The target is a PEGA domain-containing protein from Alcaligenaceae: MAVRVAVRPWGEVLINGRSRGVSPPLREISLAPGRYQVTVRNASAGDHSMTLTVAPDRPAVISHEFK

The starting antibody Fv, numbered sequentially along each chain: VH: QVKLVQSGAEVKKPGASVKVSCKASGYNFANYLIAWVRQAPGQGLEWIGEILPAPGATNYAQKFQGRATMTADTSTSTVYMELSSLRSEDTAVYYCARTENYYTPMDVWGQGTTVTVSS VL: DIQMTQSPSSLSASVGDRVTITCQASQDIDDELNWYQQKPGKAPKLLIYYADKLESGVPSRFSGSGSGTDYTFTISSLQPEDIATYYCQQYASSPYTFGGGTKVEIK

All structures and binding outcomes here are computed predictions, with no affinity measurements behind them.

The first design is VH L33Y + VL Y91R. In the starting Fv, which serves as the template, VH L33 in CDR-H1 rests against target P24, and the backbone of VL Y91 in CDR-L3 hydrogen-bonds to target R27. For this variant, the predicted strength of binding shrinks sharply. The Fv cannot be placed reliably on the target. Tyrosine may be too bulky beside P24, and a new arginine may repel R27, but either edit could be responsible.

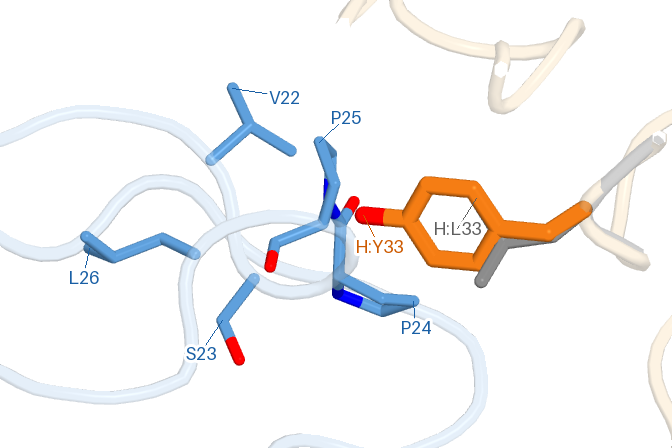
VH L33Y, overlaid on the template's pose near target P24 and P25, with the old side chain gray, the new one orange and target residues blue. In every panel, a dashed line is a polar contact in that particular model; the description keeps to bonds found in a majority of the models.

VH T104Y changes a CDR-H3 threonine that has no lasting contact with the target. The computed verdict is essentially unchanged binding. The tyrosine reaches target P24 and R27, so a ring fits here, though the added contact brings no clear benefit by itself. The edit is not kept.

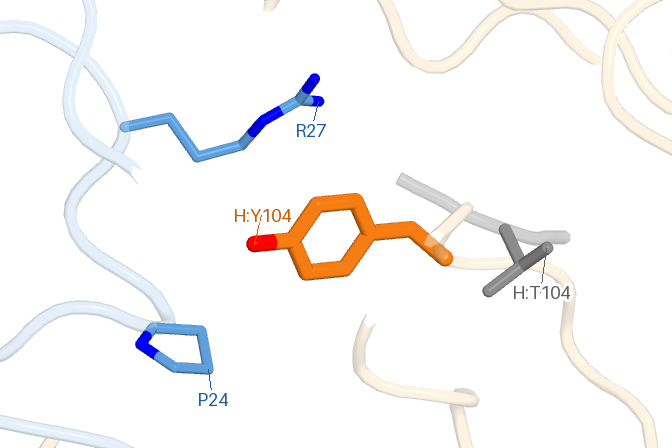
VH T104Y with target P24 and R27.

VH N101S shortens a CDR-H3 residue that only grazes target R8. Versus the template, it is predicted to bind about equally well. The serine lies against target P24, apparently trading one modest contact for another, and the starting Fv remains the template.

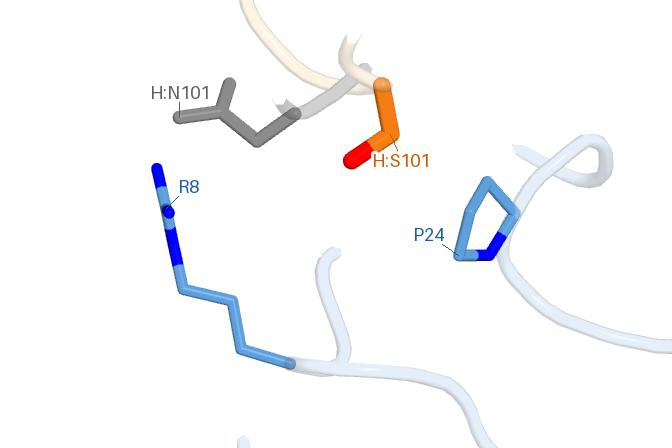
VH N101S with target R8 and P24.

The next design is VH E50D + T58G + Y102F. In CDR-H2, E50 touches target P25 and T58 brushes it, while Y102 in CDR-H3 contacts target A6 and P24 and hydrogen-bonds to S23. The modelled strength of binding falls steeply, and no dependable bound arrangement emerges. Phenylalanine lacks the hydroxyl for that hydrogen bond, aspartate has less reach, and glycine may loosen CDR-H2. Their shares of the loss cannot be separated.

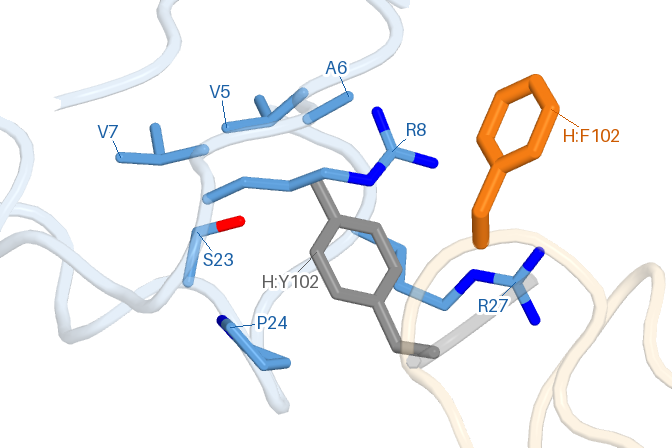
VH Y102F, overlaid on the template's pose near target A6, S23 and P24.

VH L52F + VH Y103L + VL Y91D spans three loops. VH L52 in CDR-H2 sits against target W10 and P24. VH Y103 touches A6 and R27 and hydrogen-bonds to the V5 backbone, and VL Y91 bonds to R27 through its own backbone. The predicted verdict is greatly reduced binding, with the Fv's position left uncertain. Leucine cannot replace the side-chain hydrogen bond of Y103, and phenylalanine may crowd W10. Any attraction between the new aspartate and R27 seems insufficient to compensate.

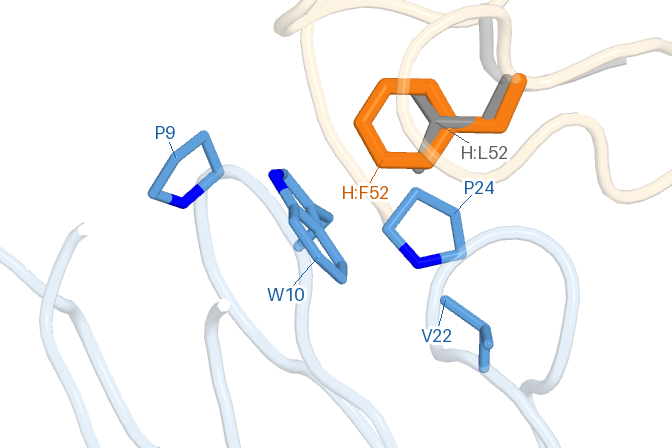
VH L52F with target W10, V22 and P24.

VH L52E alone puts a carboxylate where leucine meets target W10 and P24. Versus the template, it is expected to bind far worse, and the model finds no convincing way to dock it. Both target residues present largely nonpolar rings, so burying a charge against them probably costs water contacts that nothing repays.

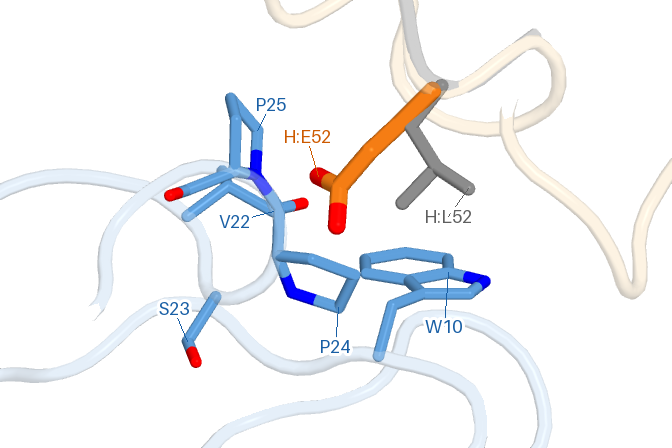
VH L52E, overlaid on the template's pose near target W10, V22 and P24.

VH N101S + Y102W + T104Y reshapes CDR-H3. In the template, N101 skims target R8, Y102 engages A6, S23 and P24, and T104 has no steady partner. For this variant, the predicted strength of binding grows, and it becomes the template.

VH W102 lies across target strand residues V7, R8, H64 and E65. VH S101 touches P24 and hydrogen-bonds to the P9 backbone, and VH Y104 meets R27. Nearby contacts shift too: the hydrogen bond to target W10 passes from VH N31 to the backbone of VH A30, VH L52 leaves P24, and VH A54 leaves W10. Since N101S and T104Y are each neutral alone, the broad tryptophan ring is a plausible source of the gain, although it may depend on its new neighbors.

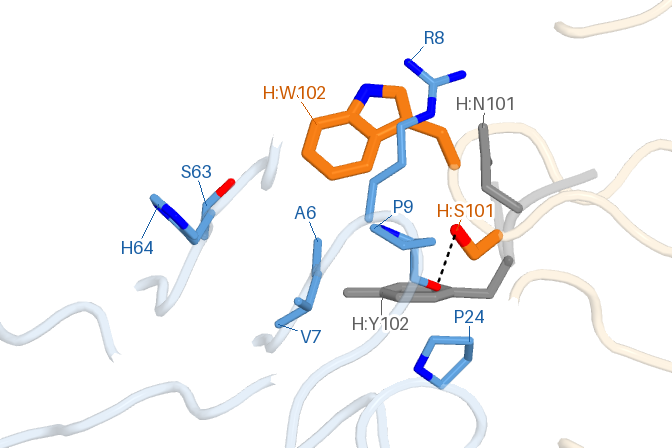
VH Y102W and N101S with target V7, R8, P9, P24 and H64, the earlier binder overlaid on the variant's pose.

VH N59D + VH Y103L + VL E32T follows. VH N59 in CDR-H2 contacts target P25, VH Y103 now only brushes R8, and VL E32 in CDR-L1 forms salt bridges with R4 and R27. The modelled verdict is severely reduced binding, without a trustworthy complex. Threonine cannot neutralize the arginines, making E32T a natural suspect, but a new charge beside P25 or the loss of the Y103 ring could also contribute.

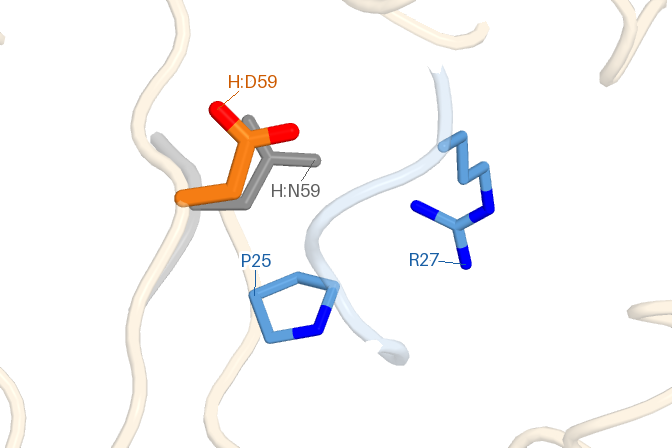
VH N59D with target P25 and R27.

VH E50D + Y104I alters the glutamate touching target P25 and the tyrosine lying against target R27. Versus the template, this design is predicted to bind much worse, and its placement is unresolved. Isoleucine lacks a flat face for arginine to lie on. However, threonine is tolerated at 104 in the starting Fv, and both designs containing E50D fare poorly, so the shorter acid may matter as well.

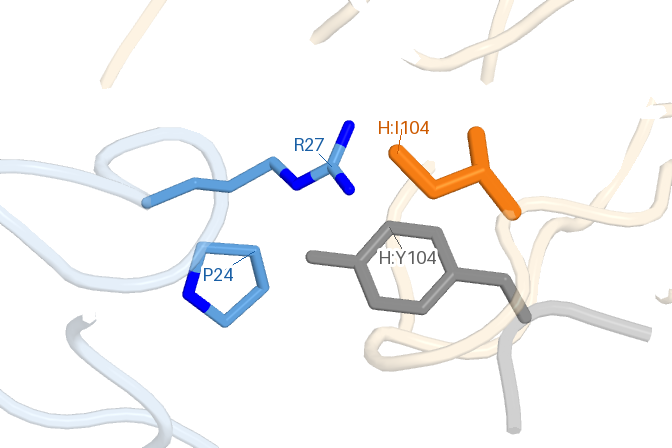
VH Y104I with target P24 and R27.

VH L52Y enlarges the leucine that contacts target W10. The computed strength of binding drops heavily, and the Fv no longer settles into a credible position. Taken with L52E and the design containing L52F, this suggests a snug nonpolar site that suits leucine better than either a charge or an aromatic ring.

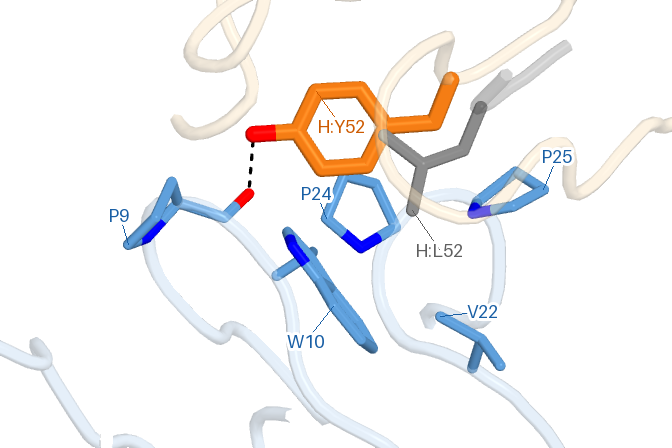
VH L52Y with target W10, V22 and P24.

VH P105S + VL A92H pairs a CDR-H3 proline that makes no regular target contact with a CDR-L3 alanine whose backbone hydrogen-bonds to target R4. The predicted verdict is improved binding, and both edits enter the template. VH S105 still has no steady partner, and VL H92 keeps the same backbone bond, so the contacts do not explain the gain. Removing proline might let CDR-H3 settle differently, but neither edit is tested alone.

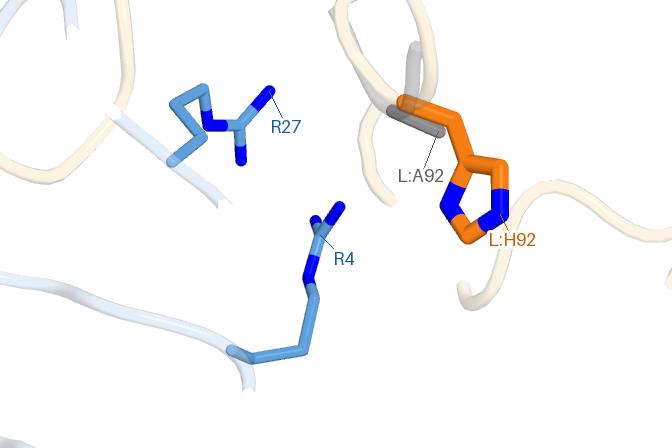
VL A92H with target R4 and R27.

In VH N31M + VH W102I + VL H92W, the residues replaced are VH N31 against target P9, VH W102 across V7, R8, H64 and E65, and VL H92 with its backbone bond to R4. Versus the template, the design is expected to bind far worse.

VH M31 touches P9 and W10, VL W92 adds contact with R4, and VH L52 regains P24, but VH I102 reaches only R8. Also gone are the hydrogen bonds from VH A30 to W10 and VH S101 to P9, and a salt bridge the template makes between VH E100 and R8. The likeliest reading is that the large ring helps seat CDR-H3, though the other edits may share the blame.

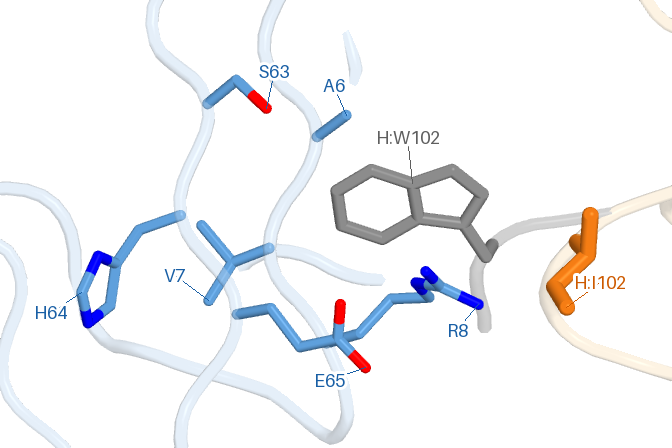
VH W102I with target V7, R8, H64 and E65.

VH L52Y + E100W + Y104N replaces the leucine at target W10, the CDR-H3 glutamate paired with R8 and the tyrosine at R27. The predicted strength of binding shrinks drastically, leaving no well-defined complex. L52Y is already damaging alone, so this says little about the other edits, even though they remove a charge partner and an aromatic face.

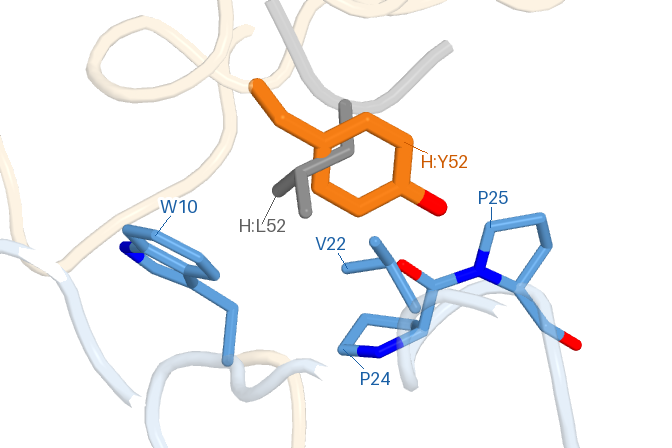
VH L52Y with target W10, V22, P24 and P25.

VH L33M + N59H + S101H edits residues around the target's P24–P25 loop. L33 touches both prolines, N59 touches P25, and S101 contacts P24 while hydrogen-bonding to the P9 backbone. The computed verdict is strongly reduced binding, and the docking is unreliable. Each replacement is longer or bulkier, so crowding against the rigid prolines is plausible, though no single edit can be blamed.

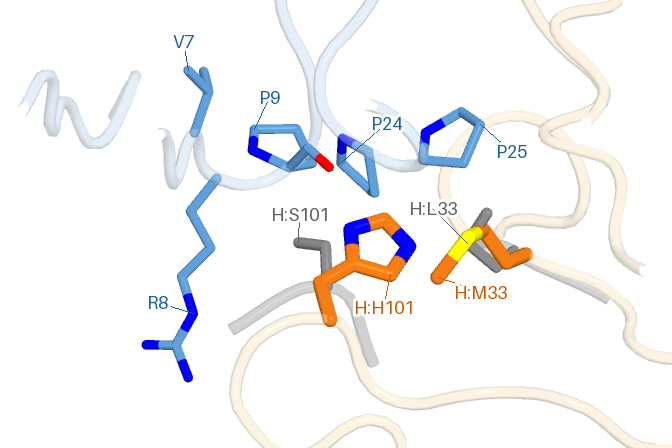
VH S101H and L33M with target P9, P24 and P25.

VL Y91W enlarges the CDR-L3 aromatic whose backbone hydrogen-bonds to target R27. Versus the template, it is predicted to bind better, and it is carried forward. The backbone bond survives, and the tryptophan now also lies against R27, probably because its broad, electron-rich ring suits arginine. Elsewhere, the VL H92 backbone gains a hydrogen bond to R27, VH S101 gains one to the V7 backbone, and VH Y104 reaches P24, suggesting a closer fit across both chains.

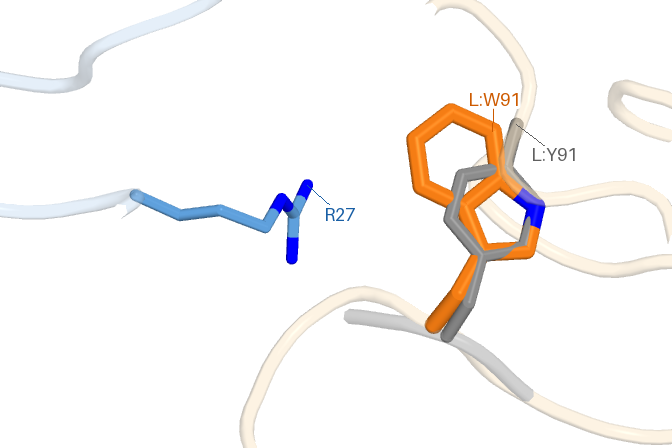
VL Y91W with target R27.

VH T58S + E100N changes the threonine at the fringe of target P25 and the glutamate salt-bridged to target R8. The modelled strength of binding shrinks greatly. VH S58 still only brushes P25, while VH N100 has no lasting contact. VH N31 recovers a hydrogen bond to W10, but VH S101 loses its bond to V7, and VH W102 slips off V7 and H64. Losing the charge pair probably unseats CDR-H3, although T58S is not tested separately.

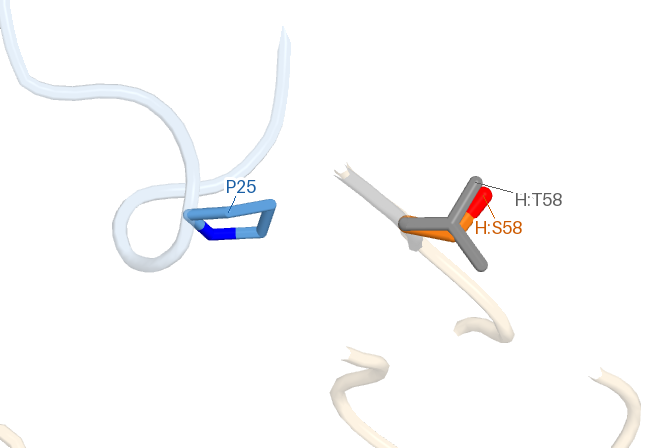
VH T58S with target P25.

The best design overall carries VH N101S + Y102W + T104Y + P105S and VL Y91W + A92H. It is predicted to bind far better than the starting Fv, with moderate confidence in the modelled interface.

Its sequence is: VH: QVKLVQSGAEVKKPGASVKVSCKASGYNFANYLIAWVRQAPGQGLEWIGEILPAPGATNYAQKFQGRATMTADTSTSTVYMELSSLRSEDTAVYYCARTESWYYSMDVWGQGTTVTVSS VL: DIQMTQSPSSLSASVGDRVTITCQASQDIDDELNWYQQKPGKAPKLLIYYADKLESGVPSRFSGSGSGTDYTFTISSLQPEDIATYYCQQWHSSPYTFGGGTKVEIK

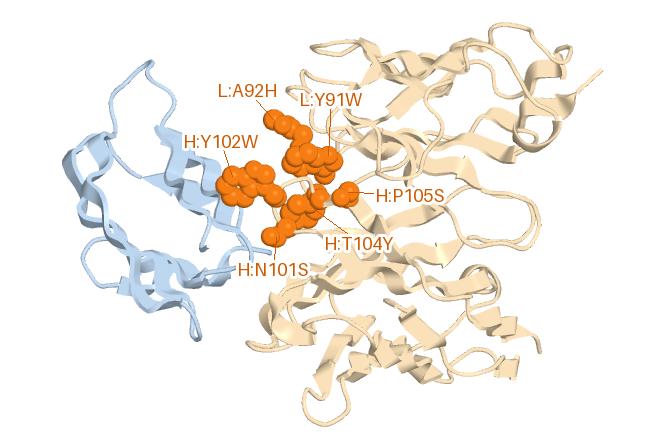
The final complex, with the target pale blue, the binder pale orange and the side chains that differ from the start as orange spheres.

Against this target, the predictions favor acids and broad aromatic rings around its exposed arginines. VL E32 pairs with R4 and R27, and VH E100 with R8. Tryptophan at VL 91, the one gain traced to a single edit, lies against R27 along with VH Y104, while the backbones of VL 91 and 92 supply hydrogen bonds. The strand surface at V7, R8, H64 and E65 appears to suit tryptophan at VH 102, with a small serine at VH 101 bonding to the target backbone.

Around target W10, P24 and P25, the predictions favor the existing fit: leucines at VH 33 and 52, with VH E50 and N59 beside P25. The clearest thing to avoid is a charge or an aromatic ring at VH 52. On the less direct evidence of combined edits, the predictions also argue against crowding the prolines, shortening VH E50, shrinking VH W102 or removing the acids that meet the arginines.